User: The target is a copper-binding protein from Pseudomonadota.

Target sequence: MKHLVLRTAAAAAFALFLQPVIAMDHSSHTAAPAKAASQPLSEGTVRRLDRAAGSITISHGPIENLGMGAMTMTFTFKKGVVPASVKDGDKLSFRAEEKGGQYSVVRVEAVK

Starting minibinder: SEYERYFRIFYRLLREAKRRGVRPFIRAFARLVRAYQAYVARPSGEARAEVPPILDNAIAMAQYYFPDEFRGANL

The predicted pose of the binder on its target:
Amino acid sequence: MKHLVLRTAAAAAFALFLQPVIAMDHSSHTAAPAKAASQPLSEGTVRRLDRAAGSITISHGPIENLGMGAMTMTFTFKKGVVPASVKDGDKLSFRAEEKGGQYSVVRVEAVK
Amino acid sequence: SEYERYFRIFYRLLREAKRRGVRPFIRAFARLVRAYQAYVARPSGEARAEVPPILDNAIAMAQYYFPDEFRGANL
Repeated sequence: MKHLVLRTAAAAAFALFLQPVIAMDHSSHTAAPAKAASQPLSEGTVRRLDRAAGSITISHGPIENLGMGAMTMTFTFKKGVVPASVKDGDKLSFRAEEKGGQYSVVRVEAVK
Repeated sequence: SEYERYFRIFYRLLREAKRRGVRPFIRAFARLVRAYQAYVARPSGEARAEVPPILDNAIAMAQYYFPDEFRGANL
């Protein structure tokens, strides 16, 4: 009881301290238009697939349409986007999108 | 908590991220802040479970874009 209440109150004060981060995100909103339709798909290896949560962790090469380098990230995906045959360790060609700091796989075209 | 330690490190990286135009990090950190604020405002198992993968993405970005700064601050 006391530990939960104390941690919640301290966390609330710290969360308000972080407000300028959200404001800075608005000022970074202006980005060059991406030509997603003509850009090559991104490639990576599945590190962890959680279909119940709709999340997939991929160790990927550069993602050109997002201006991102090679790293390991967790993406969300909607039902039907990641074929049922995909499992941990598989290689993918995929399209990722970003909205509000949320990264999603929106298309998968190759599984190796 | 360990989340607050990471937030302080990431907050210190913000000036450099803005100066260099590293939008993926700024967006990932802002998403993390929103998820954490939502959990603090309305704690639940679902809200708590959302934070770790968002934190992991921000860590990956900090390590990739600010490897020297992140390594020094993280220790």

All structures and binding effects here are computed estimates that only experiments could confirm.

Does Arg27→Glu make the binder stick better to the target?

Model: No, it makes predicted binding much worse. Arg27, on the binder's second helix, forms a salt bridge with target Glu98, rests against target His29 and hydrogen-bonds to the backbone of target Ser28. With glutamate there, no reliable bound arrangement emerges, plausibly because a negative charge now faces another. The starting design remains the parent, the best design so far and the base for new swaps.

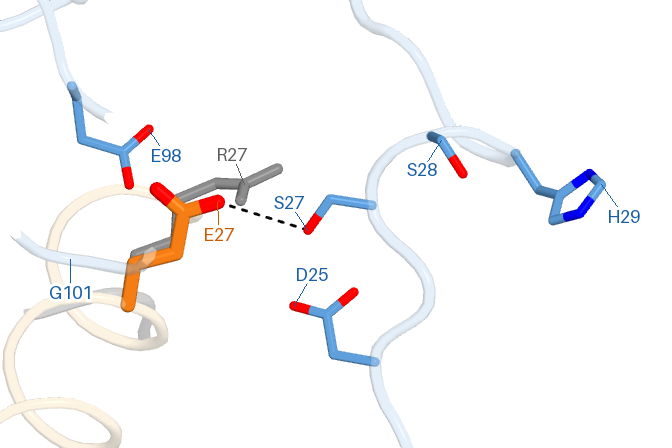
Arg27→Glu, with the old side chain in gray, the new one in orange, and target residues including Ser28, His29 and Glu98 in blue. Only one of the repeated predictions is pictured each time, with dashes for its possible hydrogen bonds; only those that persist from model to model count as bonds in the text.

User: Would the Phe7→Ile/Asn57→Ala variant hurt the binder's grip?

Model: Yes, it is predicted to weaken binding severely. In the parent, Phe7 on helix 1 lies against target Phe14 and Leu18, while Asn57 on helix 3 touches target Met73 and hydrogen-bonds to the backbone of target Thr74. The variant has no dependable placement on the target. Isoleucine lacks the aromatic ring and alanine lacks the polar amide, but this pair cannot show which loss matters.

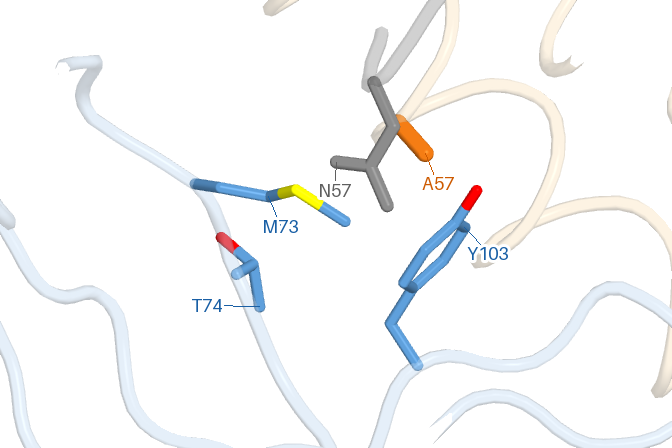
Asn57→Ala beside target Met73, Thr74 and Tyr103.

User: Does Phe7→Ile/Asn57→Pro gain or lose affinity compared with the parent?

Model: It loses a great deal of predicted affinity. The same contacts are at stake, with target Phe14 and Leu18 at one end and Met73 and Thr74 at the other, and again no convincing complex forms. Proline has no side-chain amide and could also distort helix 3, though its effect is not separated here from that of the other swap.

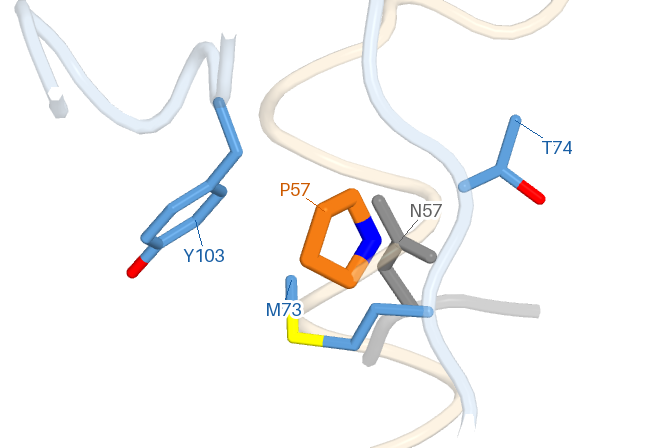
Asn57→Pro, overlaid on the parent's pose, near target Met73, Thr74 and Tyr103.

User: Verdict on Arg27→Thr/Asn57→Met?

Model: Strongly detrimental in the predictions, with no trustworthy binding geometry. Threonine is short and uncharged, so it cannot reproduce the salt bridge to target Glu98. Methionine cannot replace the asparagine's hydrogen bond to the backbone of target Thr74. Either loss, or both, could be responsible.

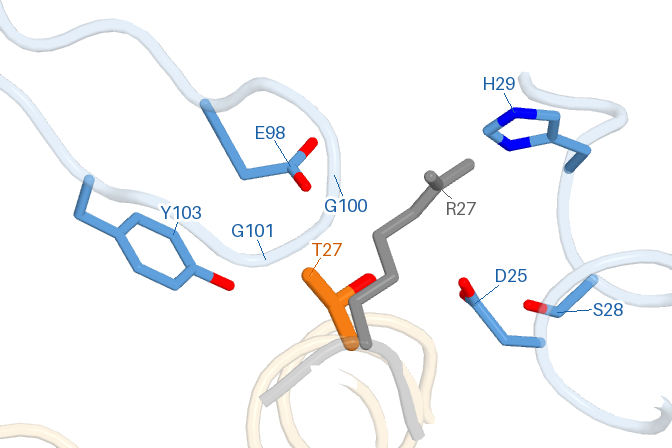
Arg27→Thr, overlaid on the parent's pose, near target Ser28, His29 and Glu98.

User: Would the Arg23→Met variant bind less well than the parent?

Model: No, it is expected to bind about as well. Arg23, at the start of helix 2, touches target Ser28 and Ala31, and methionine keeps only the Ser28 contact. Binder Arg27 also loses its hydrogen bond to that serine's backbone, which suggests that neither this bond nor the charge at position 23 is essential. The swap is not carried forward.

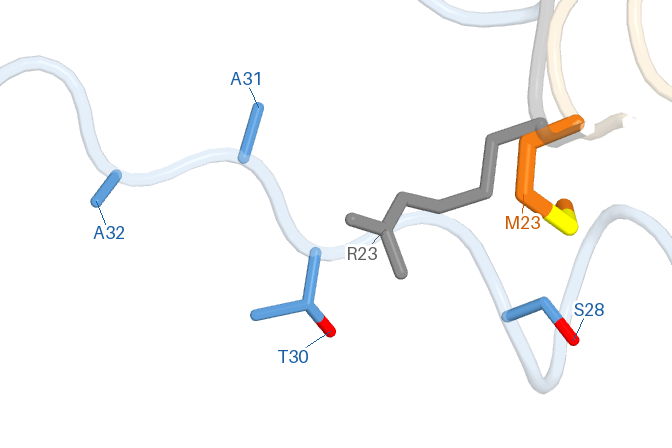
Arg23→Met with target Ser28, Thr30, Ala31 and Ala32.

User: Does Val40→Leu make the binder stick better?

Model: No, predicted binding stays roughly where it was. Val40, at the far end of helix 2, meets Ala11 and Ala12 of the target, whereas leucine meets only Ala11. The hydrogen bonds from binder Arg27 to target Ser28 and from binder Tyr65 to target Gly67 also disappear at no evident cost. Either aliphatic side chain seems to suit this edge of the interface, and the parent keeps valine.

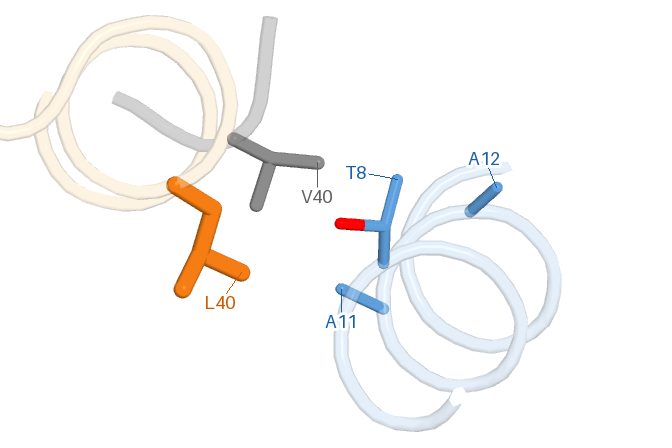
Val40→Leu next to target Thr8, Ala11 and Ala12.

User: Would Val33→Phe hurt the binder's grip?

Model: No, computed binding holds steady, although the binder shifts on the target. Val33, in the middle of helix 2, nestles among target Leu18, Val21 and Ile22. Phenylalanine meets target Phe14 instead, while binder Glu4 and Phe7 lose touch with that residue and binder Tyr11 leaves target Val21. This hydrophobic surface appears to accommodate the ring by repacking, with no net benefit, so valine stays.

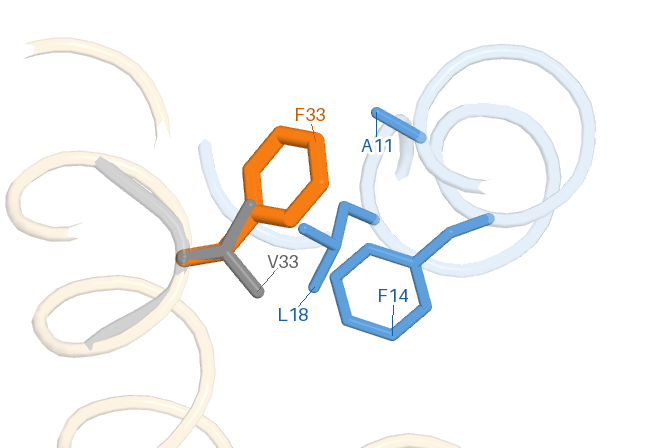
Val33→Phe, with the parent overlaid on the new pose, near target Ala11, Phe14 and Leu18.

User: Does Ile26→Met/Asn57→Pro gain or lose affinity?

Model: It loses affinity by a wide margin in the predictions. The parent's Ile26, on helix 2, sits against target Met24 and Asp25, and its Asn57 bonds to the backbone of target Thr74. The variant has no reliable bound structure from which to read new contacts. Proline within a helix is the likelier culprit on chemical grounds, but the methionine's share is unknown.

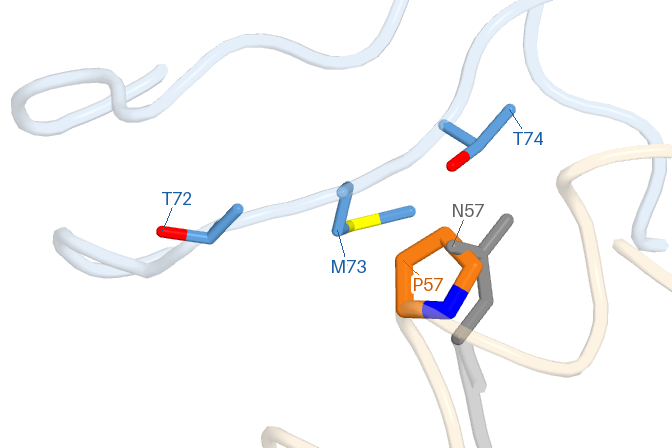
Asn57→Pro, superimposed on the parent's pose, beside target Thr72, Met73 and Thr74.

User: Verdict on Tyr64→Ser?

Model: Highly detrimental to predicted binding. Tyr64 extends from helix 3 to lie across target Gly69 and Met71, and with serine the binder finds no well-defined position. Serine keeps a hydroxyl group but is probably too short to cover this patch, where a target loop runs into a strand.

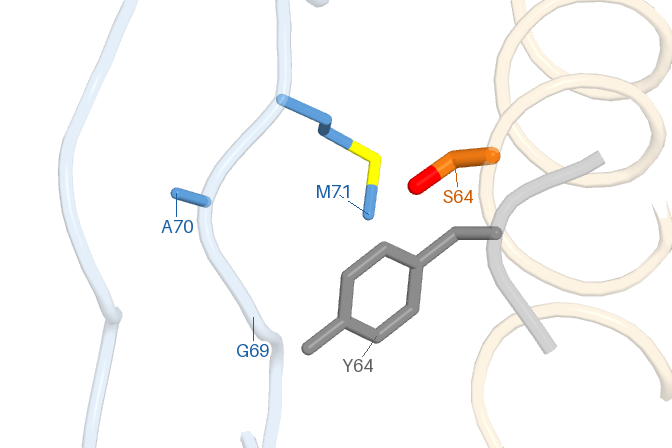
Tyr64→Ser with target Gly69, Ala70 and Met71.

User: Would Asn57→Pro alone bind less well than the parent?

Model: Yes, it is predicted to bind far less well, with no credible complex. This swap is therefore enough to account for the poor showing of both pairs that contain it. The cause could be the missing hydrogen bond to target Thr74, a disturbed helix 3, or both.

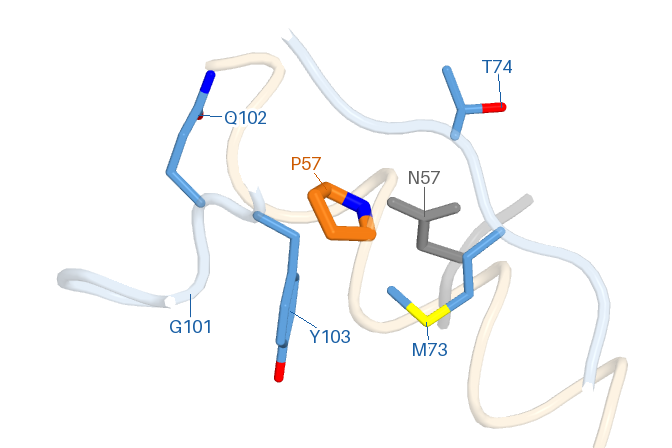
Asn57→Pro, placed on the parent's pose, near target Met73, Thr74 and Tyr103.

User: Does Asn57→Leu make the binder stick better?

Model: No, modelled binding is much worse, again without a dependable bound arrangement. Leucine suits helices and is close to asparagine in size, so helix disruption is unlikely to be the whole story at this position. Like alanine, methionine and proline, it lacks a side chain that can hydrogen-bond to the backbone of target Thr74. That bond to the target's strand looks like the important feature.

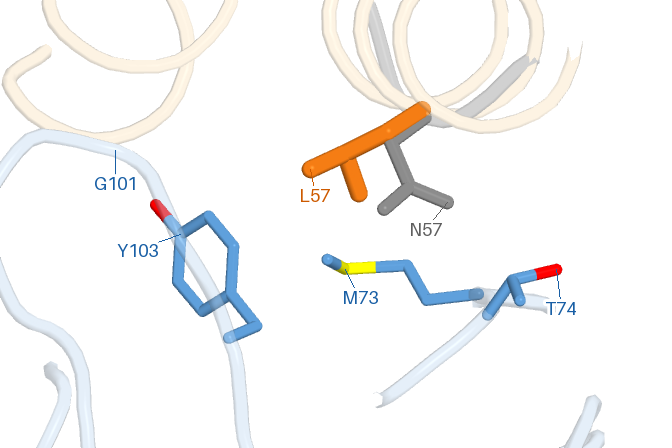
Asn57→Leu, overlaid on the parent's pose, near target Met73, Thr74 and Tyr103.

User: Would Phe7→Ile alone hurt the binder's grip?

Model: No, binding is expected to hold steady. Isoleucine keeps the contacts with target Phe14 and Leu18, though binder Leu14 slips away from target Val21. A hydrophobic side chain without a ring seems sufficient here, which points to position 57 as the source of the losses in the earlier Phe7→Ile pairs. The starting design is still the parent.

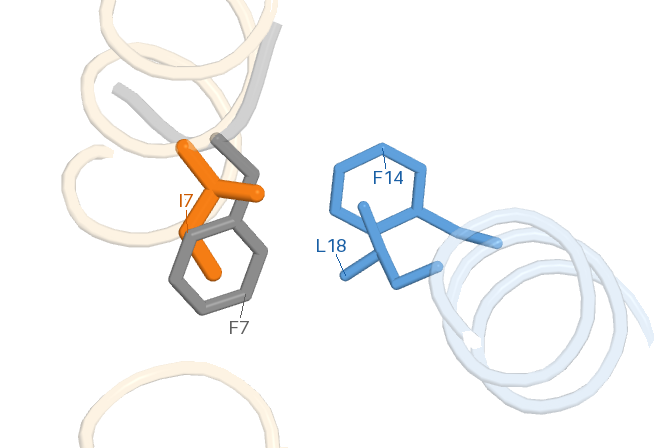
Phe7→Ile against target Phe14 and Leu18.

User: Does Ala28→Ile gain or lose affinity compared with the parent?

Model: It gains a great deal of predicted affinity. Ala28, on helix 2, only grazes target Gly101, whereas isoleucine reaches target Tyr103. The larger hydrophobic side chain probably fills a gap beside that aromatic ring. Elsewhere, binder Arg27 gains a hydrogen bond to target Thr30, while binder Met61 leaves target Met68 and binder Tyr65 loses its bond to target Gly67. This variant becomes the parent.

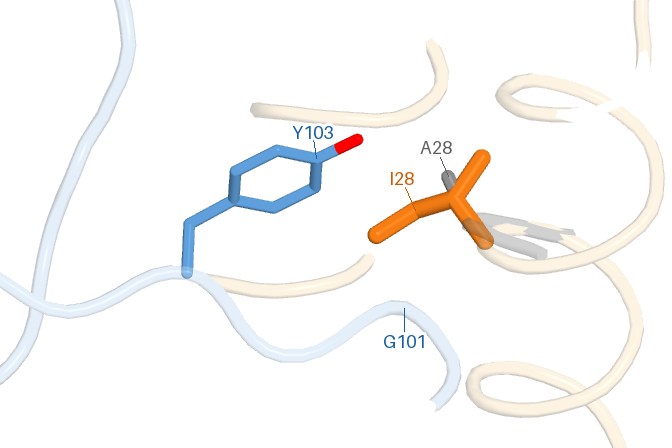
Ala28→Ile with target Gly101 and Tyr103.

User: Verdict on Ala30→Arg/Pro53→Ile?

Model: Beneficial, according to the predictions. On helix 2, Ala30 touches target Val21 and Asp25; arginine instead lies against target Ile22 and hydrogen-bonds to the backbone of Asp25. On helix 3, Pro53 has no consistent contact in this parent, while isoleucine reaches target Thr74. Binder Arg27 gives up its bond to target Thr30, and binder Arg34 its salt bridge with target Asp25. Added reach at either position could explain the gain, and both swaps pass into the new parent.

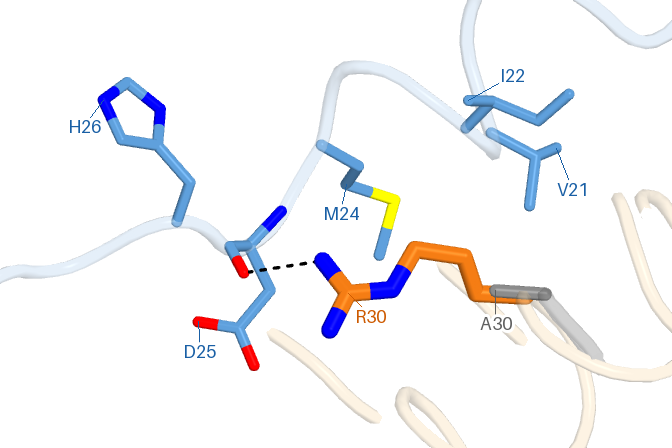
Ala30→Arg among target Val21, Ile22 and Asp25.

User: Would Arg71→Lys bind less well than this parent?

Model: No, it is predicted to bind about as well. Position 71, on helix 4, makes no lasting contact with the target as either residue, and the swap preserves its positive charge. Binder Ile28 loses a contact with target Gly101 without apparent consequence. The parent keeps arginine.

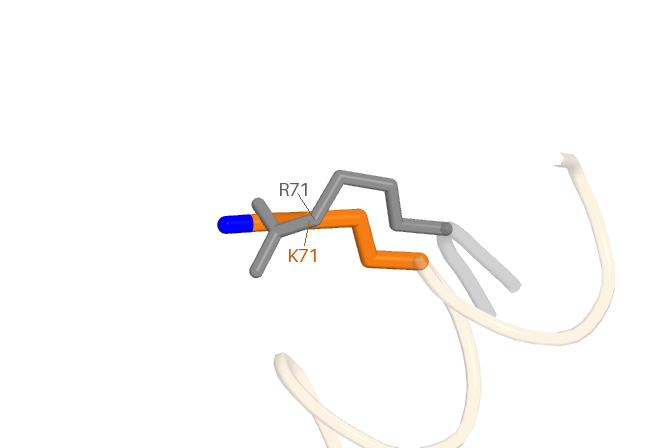
Arg71→Lys, with no target residue near enough to be drawn.

User: Does Tyr64→Lys make the binder stick better?

Model: No, computed binding stays about level. Lysine preserves the contacts with target Gly69 and Met71 and adds a hydrogen bond to the backbone of target Ala70, while binder Arg30 loses touch with target Ile22. Set beside the serine result, this suggests that length matters more than aromaticity, although the two swaps are made in different parents. Tyrosine stays.

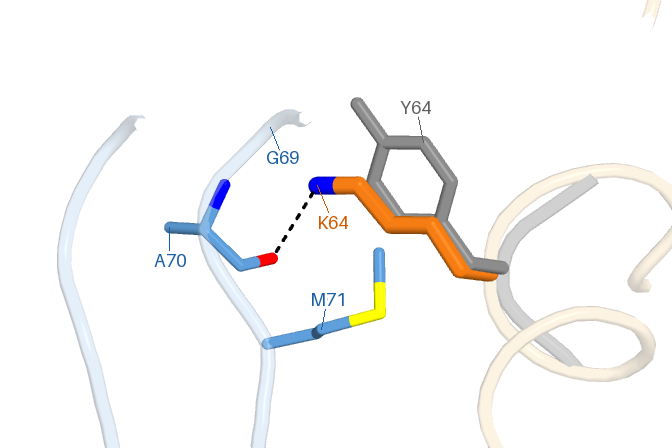
Tyr64→Lys beside target Gly69, Ala70 and Met71.

User: Would Arg30→Asp hurt the binder's grip?

Model: No, predicted binding holds steady despite the charge reversal. Aspartate still touches target Ile22, and trades the backbone hydrogen bond at target Asp25 for packing and a backbone bond at target Val21. Binder Tyr11 moves from target Val21 to Leu18 and Gln19, binder Gln37 picks up target Leu18, and binder Leu14 and Lys18 release target Met24. A positive charge at position 30 therefore seems unnecessary, but the parent is unchanged.

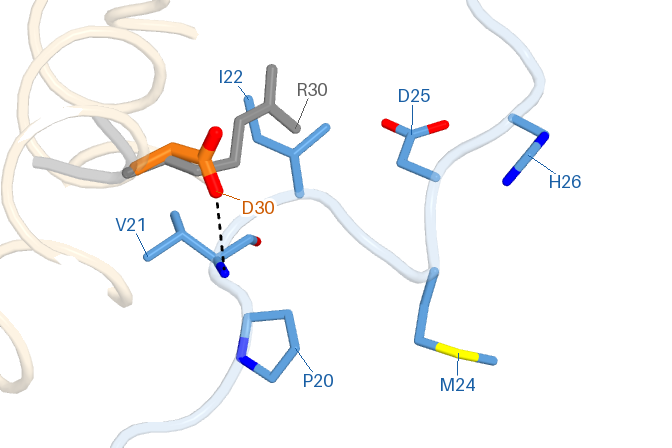
Arg30→Asp with target Val21, Ile22, Met24 and Asp25.

User: Does Phe70→Thr gain or lose affinity?

Model: It gains predicted affinity and becomes the parent. Neither side chain at this helix 4 position holds a contact with the target. Elsewhere, binder Leu14 loses touch with target Met24, and binder Arg30 with target Ile22. The contacts do not explain the improvement.

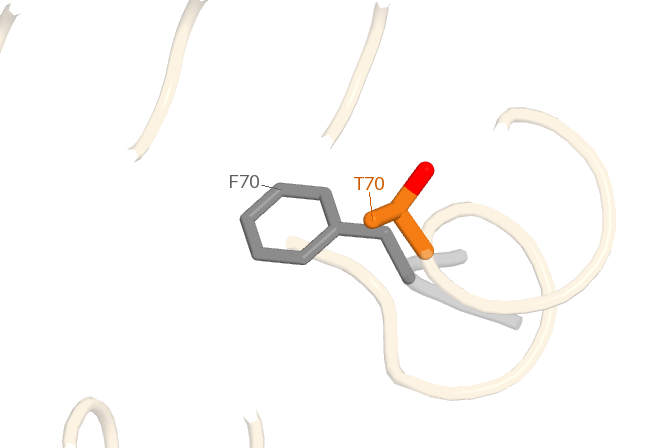
Phe70→Thr, with no target residue close enough to appear.

User: Verdict on Ala60→Gly?

Model: Detrimental to modelled binding. Ala60, on helix 3, brushes target Met71, Thr72 and Met73, while glycine makes no persistent contact. Binder Leu14 regains target Met24, and binder Arg27 loses target Gly100. Removing the methyl group may cost a little packing and make the helix more flexible close to binder Asn57. Alanine stays.

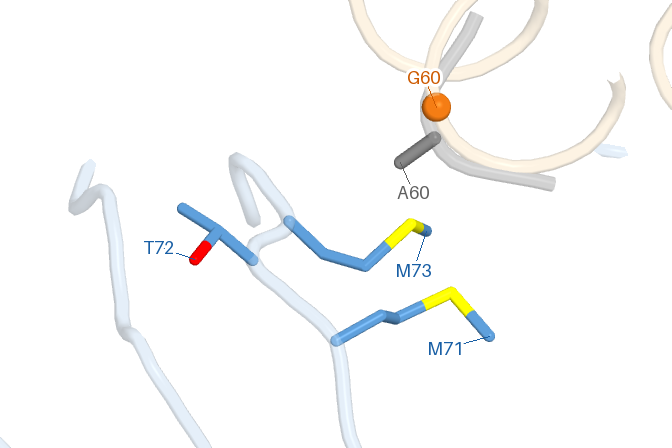
Ala60→Gly opposite target Met71, Thr72 and Met73.

User: Which design comes out best overall?

Model: The one carrying Ala28→Ile/Ala30→Arg/Pro53→Ile/Phe70→Thr. It is predicted to bind far better than the starting design, and its interface is modelled with confidence.

Its sequence: SEYERYFRIFYRLLREAKRRGVRPFIRIFRRLVRAYQAYVARPSGEARAEVPIILDNAIAMAQYYFPDETRGANL

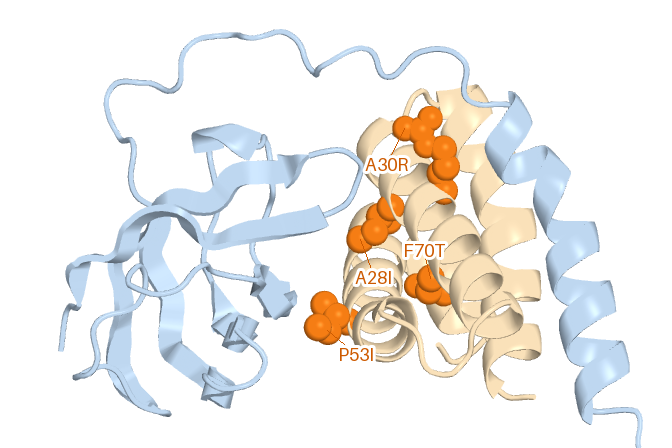
The whole final complex, with the target in pale blue, the binder in pale orange and the side chains that differ from the start as orange spheres.

User: What does this target want from a binder?

Model: The predictions favor a binder that holds the target's strands through specific polar contacts backed by packing. That means asparagine at binder position 57 for the backbone of target Thr74, arginine at 27 for target Glu98, and a hydrophobic residue such as isoleucine at 28 against target Tyr103. Position 64 appears to need a long side chain, tyrosine or lysine, to reach target Gly69 and Met71. Binder Arg30 and Ile53 are favored as a pair, and Thr70 helps for reasons that remain unclear.

The target's helical stretch from Ala11 to Ile22 looks more forgiving. Binder positions 7, 33 and 40 cover it with hydrophobic side chains, and each accepts a different one with little predicted change.

The predictions argue against an acidic residue at 27, proline or nonpolar replacements at 57, a side chain as short as serine at 64, and glycine at 60.